The target is a NIPSNAP domain-containing protein from Roseobacteraceae: MITCFLKYEIDPAKVADFEIYAKAWIHNINCMGGTHHGYWLPSEGPSDLAWCAFSFPSLADYETYRVEMETDPGCIAAYDHSERTKCIRRWDRHFTRPVLTGESPADLGLM

The starting binder is a 69-residue helical miniprotein: SEEEARERFDRKMGEAGEEASEVMRHYRRTGRLPGPLSPAVVEVLRYAAELASPRAAELIRRVLELAAR

The site is mostly helical. One stretch of the target runs from I20 to M32. The other, from V67 to R84, mixes the acids E68, E70, D72 and D80 with T71 and the nonpolar P73, I76 and A77. All structures and outcomes here are computed predictions, unverified by experiment.

The first round swaps E to D at position 18, in binder helix 2, and the model flags a possible affinity gain. The glutamate rests against target H27, whereas the aspartate hydrogen-bonds to it. The shorter side chain probably places its carboxylate better, and this design becomes the current lead.

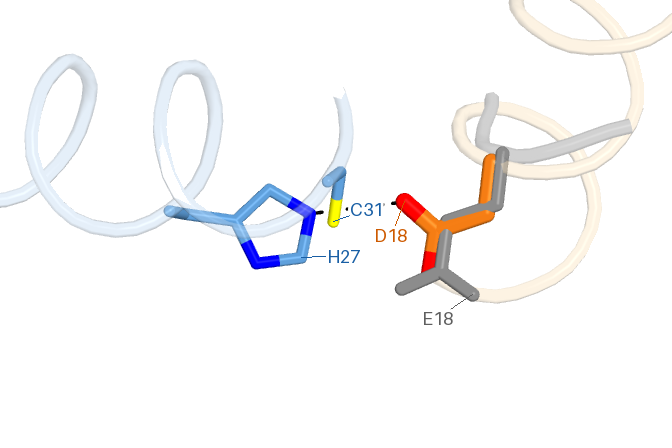
E to D at position 18 near target H27 and C31, with the old side chain gray, the new one orange and target residues blue. Only one of the repeated predictions is pictured each time, with dashes for its possible hydrogen bonds; only those that persist from model to model count as bonds in the text.

Applied to the current lead, A to V at position 52 is predicted to disfavor binding strongly. This loop alanine sits against target I76, and with valine the model finds no reliable complex. There may be no room for a branched side chain.

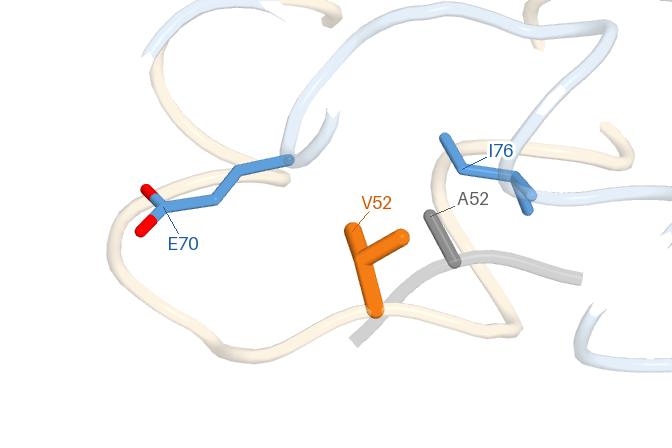
A to V at position 52, with target E70 and I76.

Given R to K at position 28 and L to V at position 45, the binder is predicted to bind worse. In helix 2, lysine keeps arginine's hydrogen bonds to target T71 and the V67 backbone but stops packing against V67 and E68. In helix 3, valine loses leucine's faint touch on target P73. Binder R29 also loses its salt bridge to target E68. Either swap could be responsible, and neither is kept.

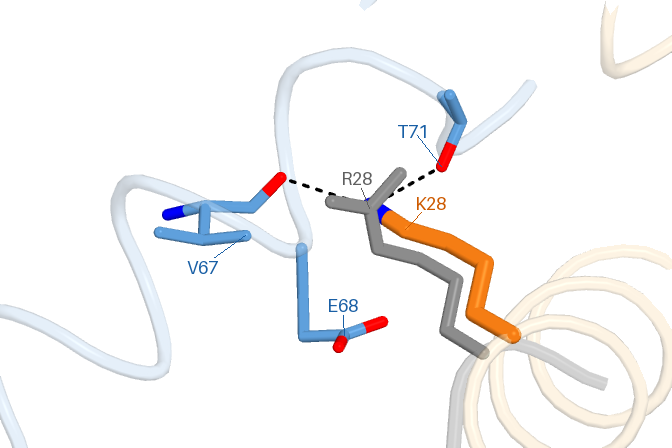
R to K at position 28, with target V67, E68 and T71.

With S to M at position 21 and R to S at position 25, the model expects greatly diminished binding. In the current lead, these helix 2 residues hydrogen-bond to target D72 and lie against target E68, respectively. The variant has no convincing placement, perhaps because it removes a hydroxyl and a positive charge beside those acids.

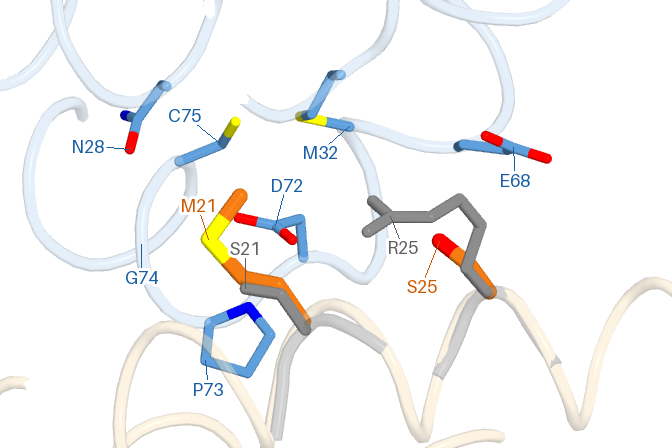
S to M at position 21 and R to S at position 25, overlaid on the earlier pose near target E68, D72 and P73.

Next, R to P at position 25, R to M at position 28 and L to I at position 59 seem to disfavor complex formation sharply, leaving no dependable modelled pose. The arginines had engaged target V67, E68 and T71, and the helix 4 leucine had touched T71. Proline tends to break helices and methionine cannot replace arginine's hydrogen bonds, but the effects cannot be separated.

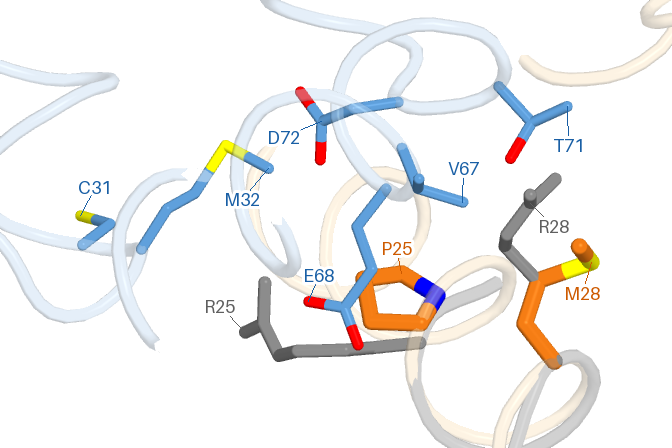
R to P at position 25 and R to M at position 28, overlaid on the earlier pose near target V67, E68 and T71.

Engineered into the current lead, K to I at position 12 and L to H at position 51 are predicted to tighten binding. Neither residue at position 12, in helix 1, makes steady contact, and histidine in helix 3 packs on target D80 as leucine did. Binder Y47 now reaches target A77 and hydrogen-bonds to D80, which may help. Both swaps carry forward.

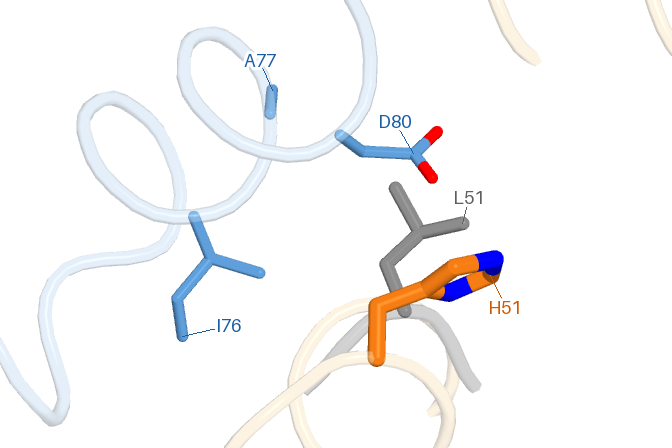
L to H at position 51, with target I76, A77 and D80.

For R to D at position 25 with A to N at position 52, the model flags a possible large affinity loss and cannot settle on a complex. The arginine had brushed target C31, M32, E68 and D72, where an aspartate could be repelled by the acids. Asparagine, like valine earlier, may crowd target I76.

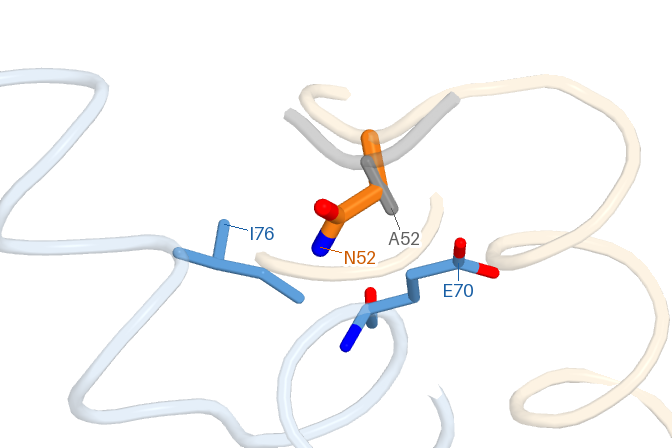
A to N at position 52, overlaid on the earlier pose near target E70 and I76.

Applied together, H to Y at position 51 and L to H at position 59 disfavor binding in the model. The new residues keep the old partners, target D80 and T71, but binder A56 and I60 lose their packing on target E70 and T71. A polar ring at position 59 may unsettle helix 4, though the tyrosine could also contribute.

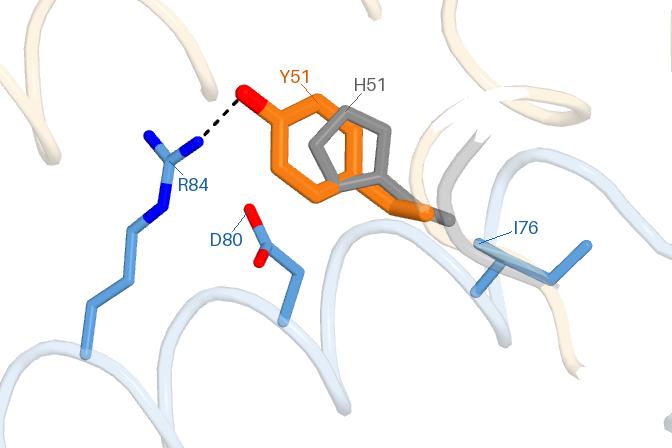
H to Y at position 51, with target I76, D80 and R84.

If the binder receives R to F at position 29 and Y to T at position 47, it is expected to bind less well. Arginine's salt bridge to target E68 disappears, as do tyrosine's contacts with target A77 and D80. Neither replacement holds onto the target, which plausibly explains the decline.

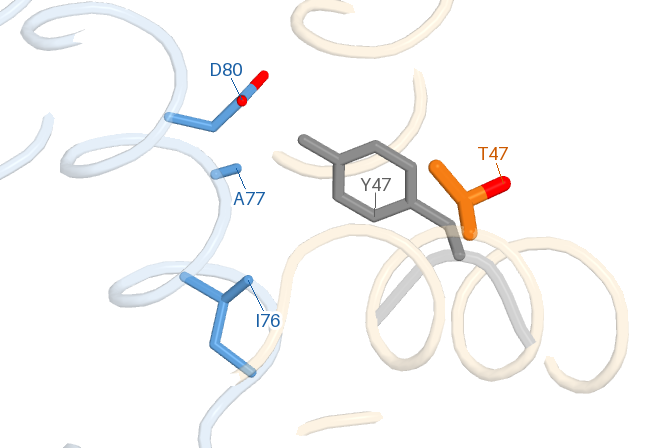
Y to T at position 47, with target I76, A77 and D80.

Given A to D at position 20, expected binding is much diminished, with no credible pose. This helix 2 alanine lies against target P73. Pressing a larger, charged group onto that nonpolar ring is probably costly.

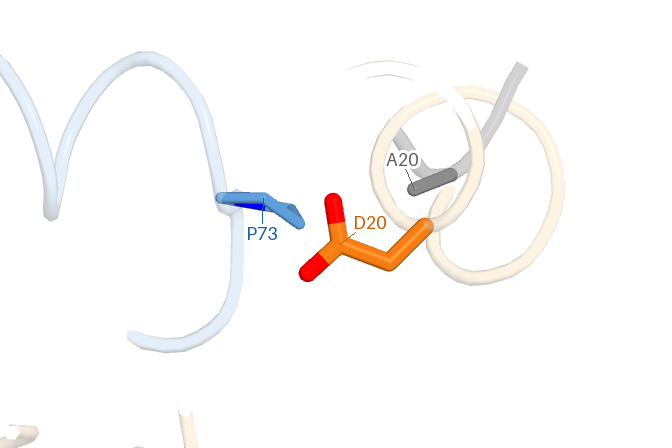
A to D at position 20, overlaid on the earlier pose near target P73.

Relative to the current lead, H to L at position 51 seems to favor complex formation in the model. The restored leucine still packs on target D80. Binder Y47 lets go of the target, but helix 1 gains contacts, with A5 on target R84 and F9 on target I20 and A77. Binder R6 also leaves the like-charged R84. This design takes over. It differs from the first round's lead only by I12, so that swap appears helpful in its own right.

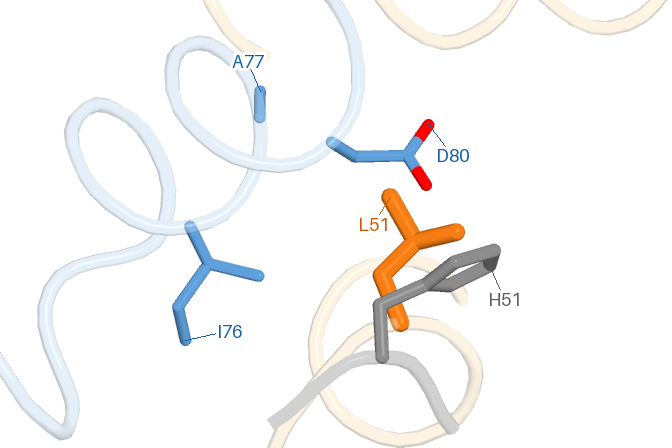
H to L at position 51, with target I76, A77 and D80.

Introduced together, Y to E at position 47, E to R at position 58 and L to I at position 59 tighten predicted binding. Positions 47 and 58 have no steady target contact before or after, and isoleucine retains leucine's packing on target T71. Elsewhere, binder R8 and R28 gain salt bridges to target D80 and E70, although R8 also nears target R84. The benefit may be indirect and cannot be assigned to one swap. All three enter the current lead.

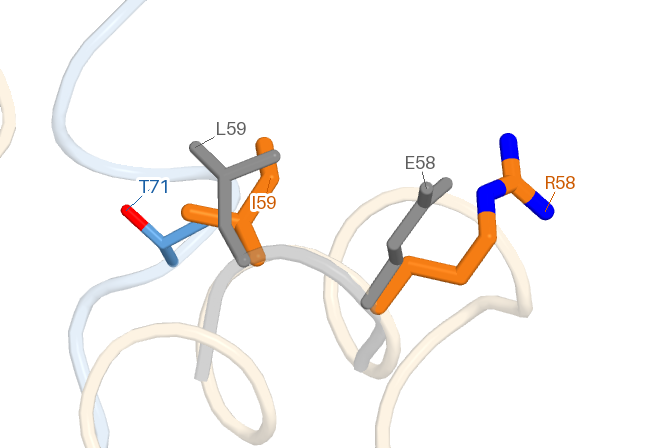
L to I at position 59 and E to R at position 58, with target T71.

The model's flag on I to Y at position 12 with I to F at position 60 is a possible affinity loss. Binder I12 by now packs on target P73 and A77, and tyrosine adds G74. In helix 4, phenylalanine turns a glancing contact into packing on target T71, P73 and I76. However, binder A5, M13 and R25 lose contacts, so the rings may displace their neighbors.

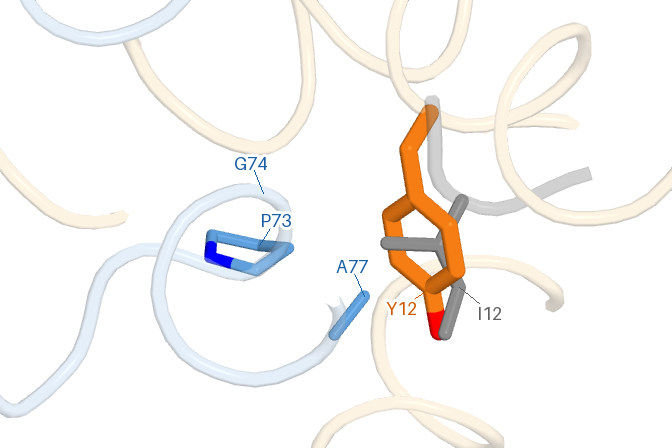
I to Y at position 12, with target P73, G74 and A77.

Applied to the current lead, R to D at position 55 is predicted to be roughly binding-neutral. The helix 4 arginine forms a salt bridge with target E70, which aspartate abandons, and binder R28 and A56 lose E70 too. These contacts appear dispensable, and the current lead stays.

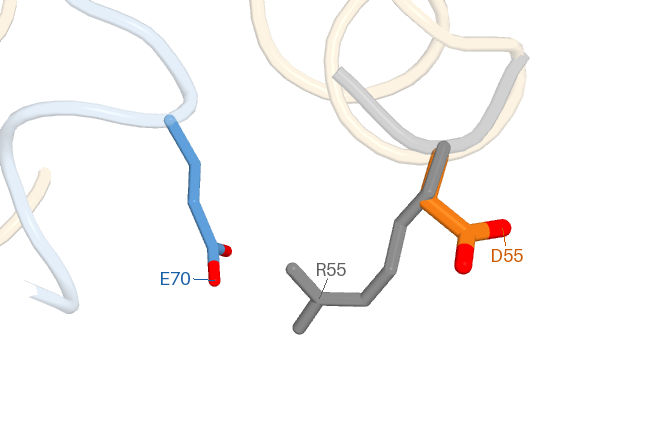
R to D at position 55, with target E70.

With I to Q at position 12, the binder is predicted to bind much as before. Glutamine keeps the contact with target A77 but loses P73, as does binder M24. The position evidently tolerates an uncharged polar residue, though the swap is not adopted.

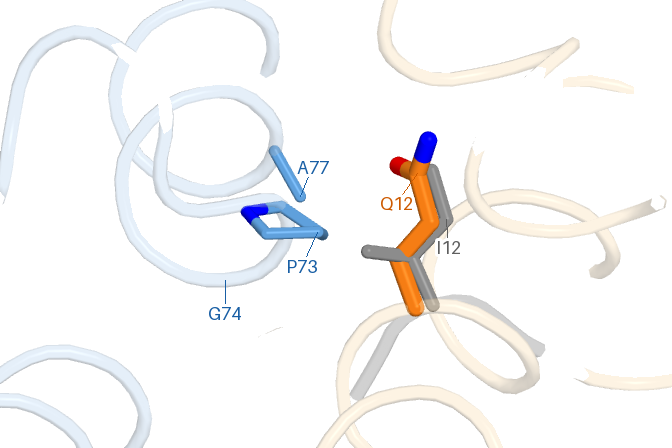
I to Q at position 12, with target P73, G74 and A77.

Given E to Y at position 2 and R to Q at position 28, the model expects essentially unaltered binding. In helix 1, tyrosine packs against and hydrogen-bonds to target D17, where glutamate had no steady contact. Glutamine keeps the hydrogen bond to target T71 but gives up V67 and E70. Gains and losses may cancel, and the current lead stands.

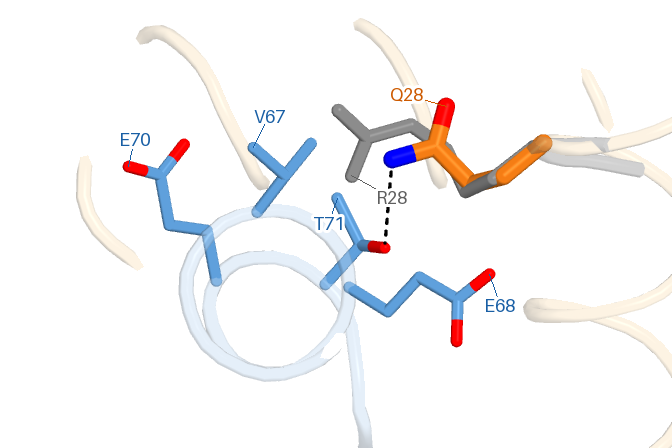
R to Q at position 28, with target V67, E68, E70 and T71.

The best design is the one from round 12, with a confidently modelled interface and far better predicted binding than the start. It carries I12, D18, E47, R58 and I59: SEEEARERFDRIMGEAGDEASEVMRHYRRTGRLPGPLSPAVVEVLREAAELASPRAARIIRRVLELAAR

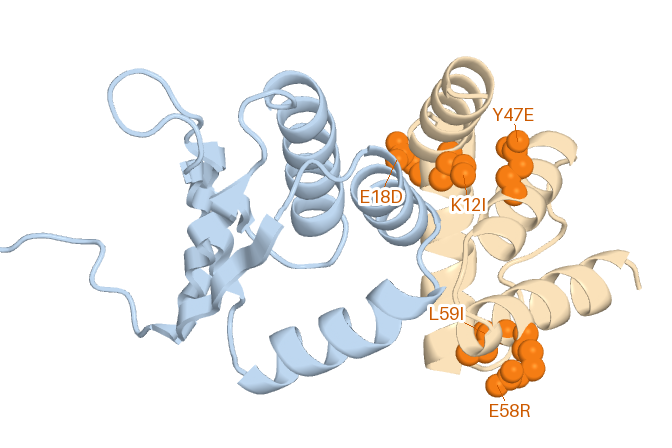
The final complex, target pale blue and binder pale orange, with side chains changed from the start as orange spheres.

The predictions favor a nonpolar core around target T71, P73, I76 and A77. Binder positions 20 and 52 suit alanine, while M24, V44, A48 and I59 supply packing. Leucine is preferred to histidine at position 51, and isoleucine or glutamine serves at position 12, alongside F9 and M13 in helix 1.

Polar contacts from helix 2 border this core. Aspartate at binder position 18 suits target H27, and S21 hydrogen-bonds to target D72. Arginines at 25, 28 and 29 complement the target's acids, although they were only changed in combinations. The arginine at 55 appears optional.

The clearest things to avoid are added bulk at position 52 and an acid at position 20. Replacing R25, or adding aromatic rings at 12 and 60 together, also looks risky. Extra contacts alone do not ensure better predicted binding.